The site on cgi121, a subunit of the Schizosaccharomyces pombe EKC/KEOPS complex, posed a problem of mixed chemistry. Hydrophobic side chains lay among charged and polar groups, so a binder had to cover the former without stranding the latter away from water. All structures, and all gains, losses and ties described here, were computed rather than measured.

Target sequence: MILPLFPETQVHVFVYENVSNCAAIHEQLISQNPIYDYAFLDAATILYKKQVYSAIIRALEDRRDEQMKTKTIHSEVILSLSPKTEISSAFRQFSMTKKSKNIVVVKIDSKLTEEEEFERLDKLVEGNRVEFSDEELQKLIDFKVLKKNYKLDPSTLENPLASILSSIALRGYS

Starting nanobody: QVQLVESGGGLVQAGGSLRLSCAASGFTFSDYTMAWFRRAPGKEREFVAAITWSDDSTFYTDSVKGRFTISRDHAKNTVSLQMNSLRPEDTAVYYCAAASSDSGTSTESDYWGQGTRVTVSA

Modelled complex:
């Protein structure tokens, strides 16, 4: 997939449910294994496609403007999901952990088609791929986690999209 | 300014022990996963051990499991690598590294030390 603002940057997003090997993936990430060069997100923290795309766009804008806070574009996506600028907080809140059950996986700067990238990723993730859609994401979200991560009050939980997108877009301007 | 300063390298006979230490400054130590990498002559740098910022979990490459122990002292901002039962193949320059990510992505370390040499004689 190509974002209109970044026409030379190919991006793929995959969603997996019932993942049985998050602990093994986590170990490979700690070992800095280059085969695992993706952003692995906990699906319990992601409600909307636009939430993920907004974080990707923010990360790509910061790369373009030489304002990245982290060493890689994938780590910058994880940071960009957070309404705060603290790197460790963003990773604690949004990253896949060894205990995660459902994940969202992002690949930026892919030189592969979506299907080719999926074939590579599917060798690494032991779980069931589902569509990257708001319908599937809503089945995997933990609203308690979402409320905490974006400081949503009860009145905004029915339609929190604008509040979430504002938090991502305005990070560092308040 | 970020600094990672390794110490404790040297010459040791096979079967011996060494303790490497890395003093860290210029960043919030508890927010970083600390790791040791090594580079043997003519080889690429390889992962040895890590201790995560999230819960101090430890990870080791297979060839050092049971012989090496990583630990960290949050009060002194140091990470240590206790190396027991050393073998000639453990001969390398050992690098301390710090990464802000211990989950969610496989990233390069953010900061690297200059290295300390370990030589294990047969």
């Amino acid at each position: 997939m190509i974002l209109p603002l970044f026409p030379e940057t190919q991006v793929h997003v995959f969603v997996y449910e019932n993942v049985s090997n998050c602990a093994a993936i986590h170990e490979q990430l700690i070992s800095q294994n280059p085969i695992y060069d993706y952003a692995f997100l906990d699906a319990a923290t992601i409600l909307y496609k636009k939430q993920v795309y907004s974080a990707i766009i923010r990360a790509l804008e910061d790369r373009r403007d030489e304002q990245m806070k982290t060493k890689t574009i994938h780590s910058e996506v994880i940071l960009s999901l957070s309404p705060k600028t603290e790197i460790s907080s963003a990773f604690r809140q949004f990253s896949m952990t060894k205990k995660s059950k459902n994940i969202v996986v992002v690949k930026i700067d892919s030189k592969l088609t979506e299907e080719e990238e999926f074939e590579r990723l599917d060798k690494l993730v032991e779980g069931n791929r589902v569509e990257f859609s708001d319908e599937e994401l809503q089945k995997l979200i933990d609203f308690k986690v979402l409320k905490k991560n974006y400081k949503l009050d009860p009145s905004t939980l029915e339609n929190p999209l604008a509040s979430i997108l504002s938090s991502i877009a305005l990070r560092g301007y308040s | 300014q970020v600094q990672l300063v390794e110490s404790g390298g040297g010459l040791v006979q096979a079967g011996g022990s060494l303790r490497l230490s890395c003093a860290a400054s210029g960043f919030t130590f508890s927010d970083y996963t600390m790791a040791w990498f090594r580079r043997a002559p003519g080889k690429e740098r390889e992962f040895v051990a890590a201790i995560t910022w999230s819960d101090d979990s430890t990870f080791y490459t297979d060839s050092v499991k049971g012989r090496f122990t990583i630990s960290r002292d949050h009060a002194k901002n140091t990470v240590s690598l206790q190396m027991n039962s050393l073998r000639p193949e453990d001969t390398a320059v050992y690098y301390c590294a710090a990464a802000s990510s211990d989950s969610g992505t496989s990233t390069e370390s953010d900061y690297w030390g200059q290295g300390t040499r370990v030589t294990v004689s047969a």

Numbering runs sequentially along each chain, without an antibody scheme.

## Round 1: hydrophobic residues in CDR3

The p.Ser100Phe/p.Thr105Phe/p.Ser106Ile variant's affinity was estimated to be far below that of its parent, the starting design, which was kept. Binder Ser100 had grazed target Ile87 and Phe91. Binder Thr105 had rested against target Ser75 and Ile78 and hydrogen-bonded to the Tyr38 backbone, while binder Ser106 bonded to the target's Asn33 backbone. The variant could not be placed reliably. Crowding or lost hydrogen bonds may have been responsible, but no replacement could be singled out.

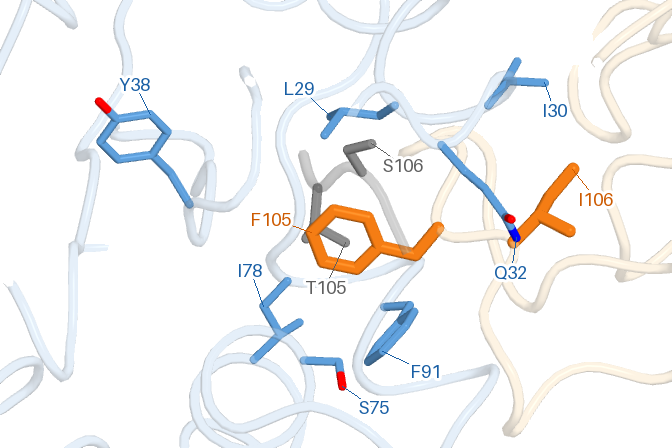
The p.Thr105Phe/p.Ser106Ile replacements near target Tyr38, Ser75 and Ile78, with the parent overlaid on the new pose, old side chains gray, new ones orange and target residues blue. Each close-up shows one of several predicted models, with close polar atoms joined by dashes; a bond that most other predictions lack is treated as absent in the text.

## Round 2: three CDR3 serines

The p.Ser101Tyr/p.Ser103Met/p.Ser106Phe variant was predicted to bind less tightly than the parent and was dropped. Tyr101 extended the serine's contact with target Phe91 to Thr70 and Ile87, and Met103 settled against target His26 and Ser95. Phe106 lay along target Gln32, Asn33, Pro34 and Asp37, giving up the serine's hydrogen bond. Binder Trp53 also left target Arg92, and binder Phe59 left target Ile30, losses that perhaps outweighed the added packing.

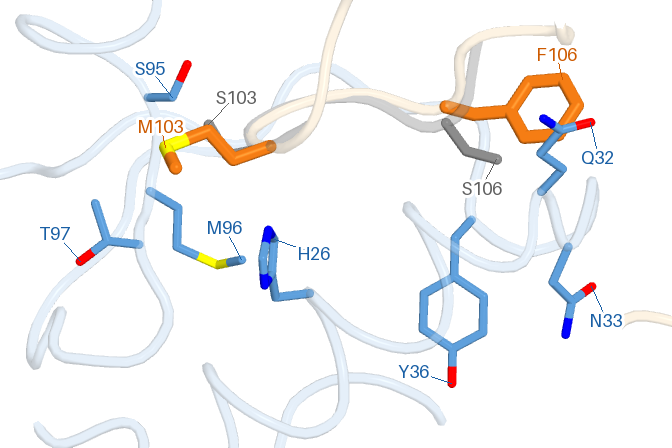
The p.Ser103Met/p.Ser106Phe replacements with target His26, Gln32, Asn33 and Ser95.

## Round 3: methionine at 103

Here p.Ser103Met kept predicted binding steady, and the parent stayed. The serine had only skimmed the target, whereas methionine reached target Thr97 and bonded through its backbone to Ser95. Binder Asp102 and Thr105 lost hydrogen bonds to target His26 and Tyr38, respectively, possibly cancelling the benefit.

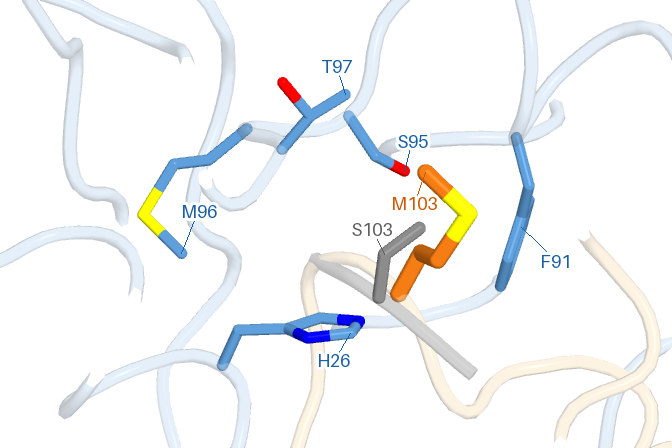
The p.Ser103Met replacement with target His26, Ser95 and Thr97.

## Round 4: positions 101, 103 and 109

The affinity of p.Ser101Tyr/p.Ser103Met/p.Ser109Tyr was estimated to be far higher than the parent's, and this variant became the parent. Tyr101 again covered target Thr70, Ile87 and Phe91, now also bonding to the Lys71 backbone, while Met103 engaged target Ser95. Binder Ser109 had hydrogen-bonded to target Gln32; tyrosine instead leaned on that residue and bonded to the target's Ile30 backbone. Binder Thr107 gained a main-chain pairing with target Leu29.

Tyrosine plausibly suited this surface because its ring covers side chains while its hydroxyl reaches exposed backbone. Comparison with round 2 pointed toward Tyr109, but position 106 also differed, so the credit remained shared.

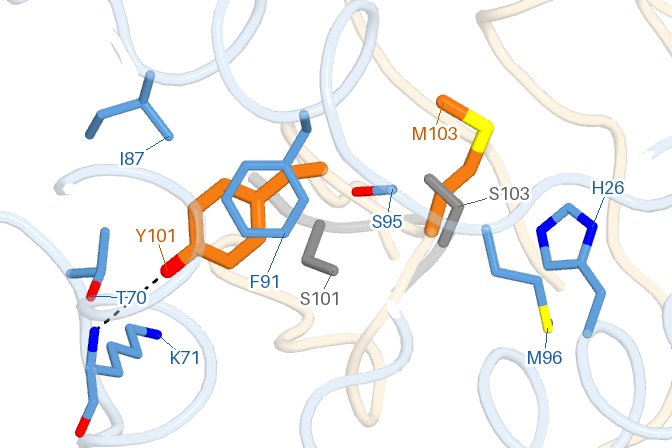
The p.Ser101Tyr/p.Ser103Met replacements with target Lys71, Ile87, Phe91 and Ser95.

## Round 5: phenylalanine at 106

The p.Ser106Phe variant was predicted to bind about as tightly as the parent and was not retained. In this parent the serine only brushed target Leu29 and Gln32. The ring lay against target Gln32, Asn33 and Pro34, a largely polar stretch that may have offered little reward for burial. Phe106 was thus tolerated here, leaving its part in round 2 uncertain.

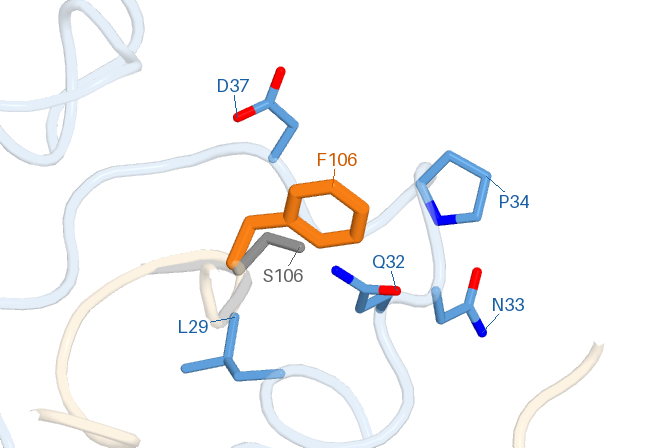
The p.Ser106Phe replacement with target Gln32, Asn33 and Pro34.

## Round 6: a longer acid in CDR1

Here p.Asp31Glu left modelled binding about level, and the parent stood. Both acids made only glancing contact with target Arg92, so the extra methylene produced no salt bridge.

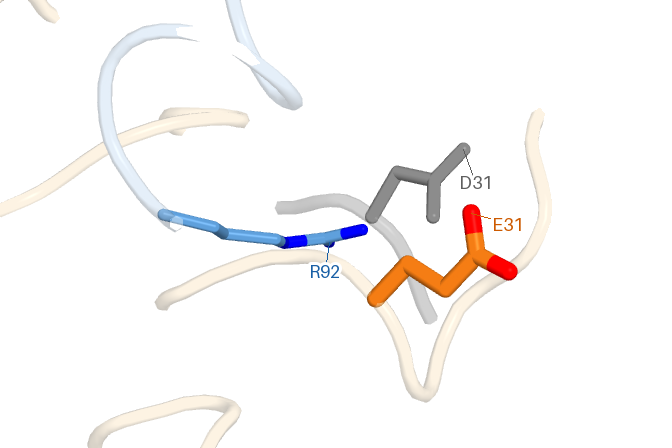
The p.Asp31Glu replacement beside target Arg92.

## Round 7: histidine in CDR2

The p.Thr52His variant's estimated affinity was close to that of the parent, which was kept. Histidine pressed against target His26 and Ile30, which threonine had scarcely reached. However, binder Phe59 lost target His26 and binder Asp102 lost target Ile30, suggesting that the same surface had merely changed partners.

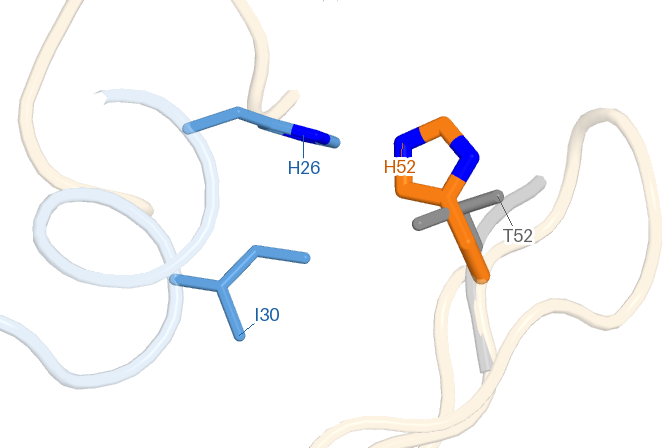
The p.Thr52His replacement with target His26 and Ile30.

## Round 8: positions 57 and 106

The p.Ser57Asp/p.Ser106Pro variant was predicted to bind more tightly and became the parent. In CDR2, Asp57 turned a hydrogen bond with target Lys98 into a salt bridge, joining binder Asp55 at that lysine. Pro106 nestled against target Leu29, Tyr36 and Asp37, where serine had made little contact. Charge pairing and a stiffer CDR3 could each have helped, but they were not tested separately.

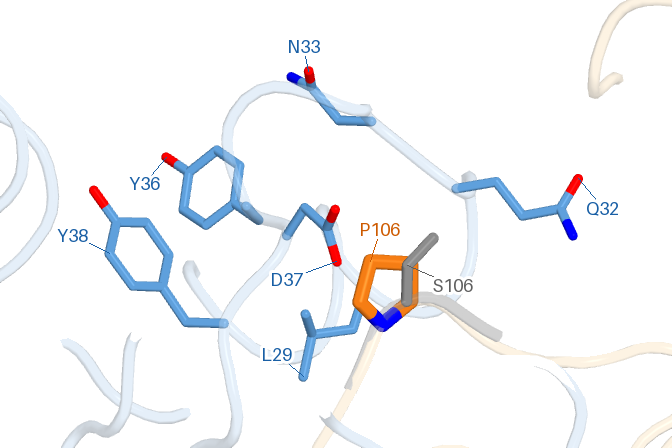
The p.Ser106Pro replacement with target Leu29, Tyr36 and Asp37.

## Round 9: all three CDRs

Here p.Asp31Glu/p.Ser54Glu/p.Tyr101Trp/p.Thr107Val held computed binding steady and was not adopted. Glu31 lost the backbone hydrogen bond that Asp31 now made to target Arg92, and binder position 54 had no lasting partner either way. Trp101 kept target Ser88 and Phe91 but exchanged Ile87 for Ser75. Val107 preserved the main-chain bonds to target Leu29 and Gln32, trading threonine's hydroxyl bond for packing against target Leu29 and Ile30. These looked like roughly even exchanges.

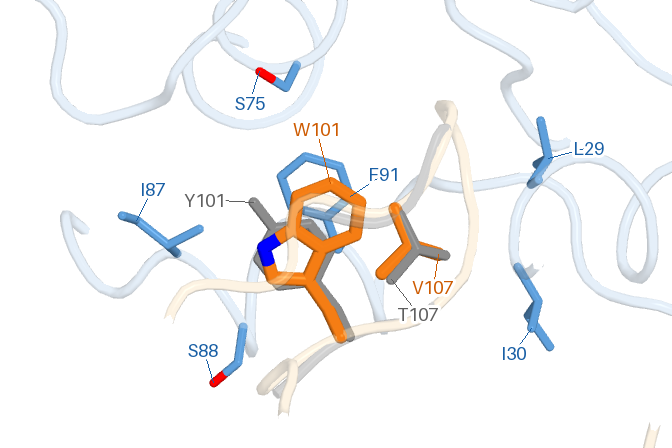
The p.Tyr101Trp/p.Thr107Val replacements with target Leu29, Ile30, Ser75 and Phe91.

## Round 10: positions 31, 55 and 107

The affinity of p.Asp31Glu/p.Asp55Gly/p.Thr107Val was estimated to be near that of the parent, which remained. Glu31 approached the like charge of target Glu86, Gly55 gave up a salt bridge to target Lys98, and binder Val107 behaved as before. Binder Asp57 gained packing against that lysine, which may explain why losing the neighbouring acid was tolerated.

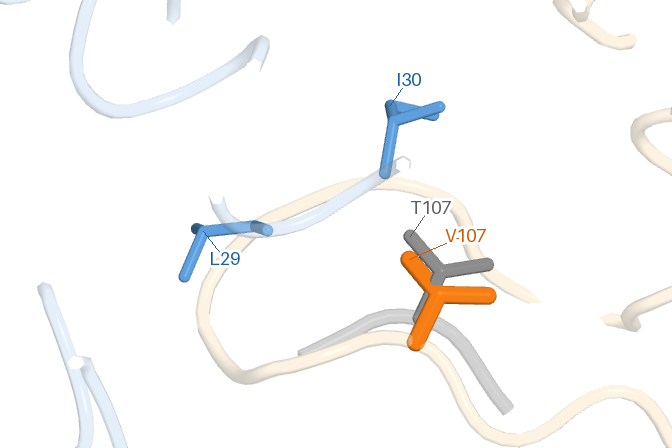
The p.Thr107Val replacement with target Leu29 and Ile30.

## Round 11: positions 31, 103 and 107

The p.Asp31Glu/p.Met103Trp/p.Thr107Val variant was predicted to bind about as well as the parent and was set aside. Met103 had touched target His26 and Thr97, and the broader indole added Cys22, Met96 and Lys98. Glu31 kept the backbone bond to target Arg92, and binder Val107 repeated its trade. The contacts did not clearly explain why wider coverage brought no gain.

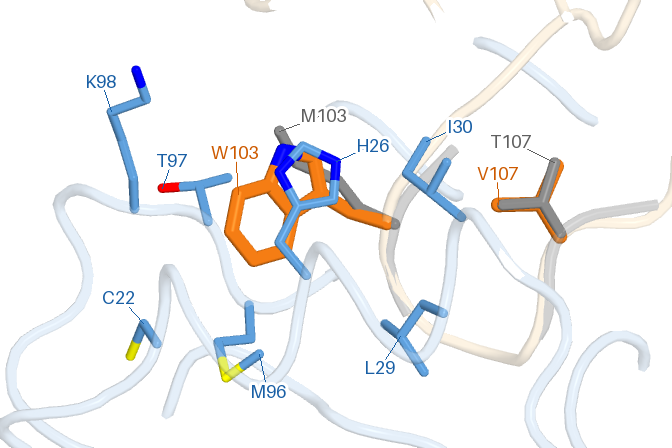
The p.Met103Trp/p.Thr107Val replacements with target Cys22, His26, Leu29 and Met96.

## Round 12: positions 31 and 101

Here p.Asp31Glu/p.Tyr101Trp made little difference to predicted binding, so the parent stayed. Glu31 retained the backbone bond to target Arg92. Trp101 held target Ser88 and Phe91 but lost Ile87, suggesting that tyrosine was already large enough for this patch.

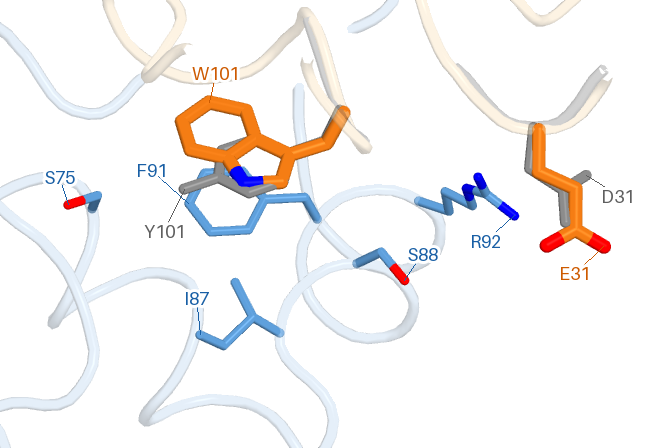
The p.Asp31Glu/p.Tyr101Trp replacements with target Ile87, Ser88, Phe91 and Arg92.

## Round 13: positions 31, 53, 54 and 103

The p.Asp31Glu/p.Trp53Tyr/p.Ser54Glu/p.Met103Trp variant's affinity was estimated to be slightly higher than the parent's, and all four replacements were carried forward. Tyr53 lay against target Arg92 as tryptophan had, and added a hydrogen bond to it. Trp103 again spread across target Cys22, His26 and Met96 through Lys98. Binder Glu31 kept its backbone bond, Glu54 found no stable partner, and Asp110 lost a salt bridge to target Lys71. Only Tyr53 had not appeared in earlier ties, making it a plausible but unproven contributor.

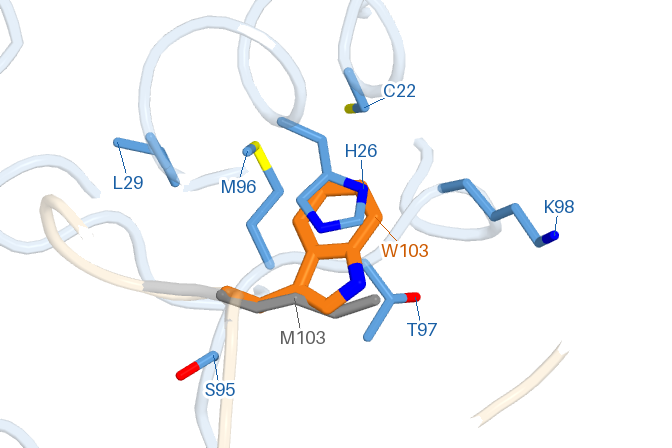
The p.Met103Trp replacement with target Cys22, His26, Met96, Thr97 and Lys98.

## Round 14: tyrosine at 105

The p.Thr105Tyr variant was predicted to bind far less tightly than the parent and was dropped. Threonine had sat against target His74 and Ser75, whereas tyrosine yielded no dependable binding geometry. This position probably lacked room for a ring, which would also fit the result with Phe105 in round 1.

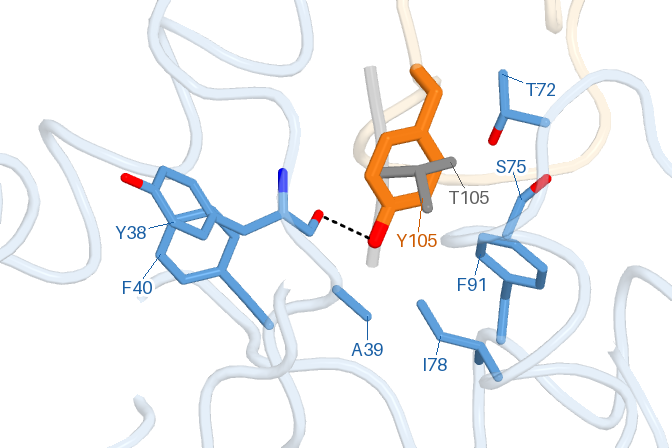
The p.Thr105Tyr replacement near target Tyr38, Phe40, Ser75 and Ile78, with the parent overlaid on the new pose.

## The resulting design

The best design came from round 13 and was predicted to bind far more tightly than the start, with a confidently modelled interface. It carried p.Asp31Glu/p.Trp53Tyr/p.Ser54Glu/p.Ser57Asp/p.Ser101Tyr/p.Ser103Trp/p.Ser106Pro/p.Ser109Tyr.

Final sequence: QVQLVESGGGLVQAGGSLRLSCAASGFTFSEYTMAWFRRAPGKEREFVAAITYEDDDTFYTDSVKGRFTISRDHAKNTVSLQMNSLRPEDTAVYYCAAASYDWGTPTEYDYWGQGTRVTVSA

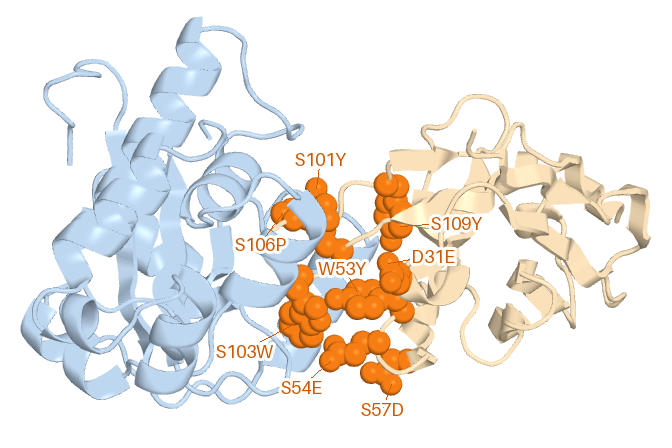
The whole final complex, with the target pale blue, the binder pale orange and side chains differing from the start as orange spheres.

The predictions favored an interface carried by CDR3, with binder Gly104 and Thr107 paired to the main chain of target Phe40 and Leu29. Around that frame they favored an aromatic at 101 against target Phe91, tyrosine at 109 by target Ile30 and Gln32, methionine or tryptophan at 103 near target His26, and proline at 106 against target Leu29 and Tyr36. In CDR2 they favored an acid at 57 facing target Lys98 and, more tentatively, tyrosine at 53 beside target Arg92. Every gain came from combined replacements, so these preferences were supported only as sets.

Extra size at binder positions 31 and 52, or beyond tyrosine at 101, brought no evident predicted benefit. The clearest thing to avoid was an aromatic ring at 105, where the predictions favored keeping the small threonine.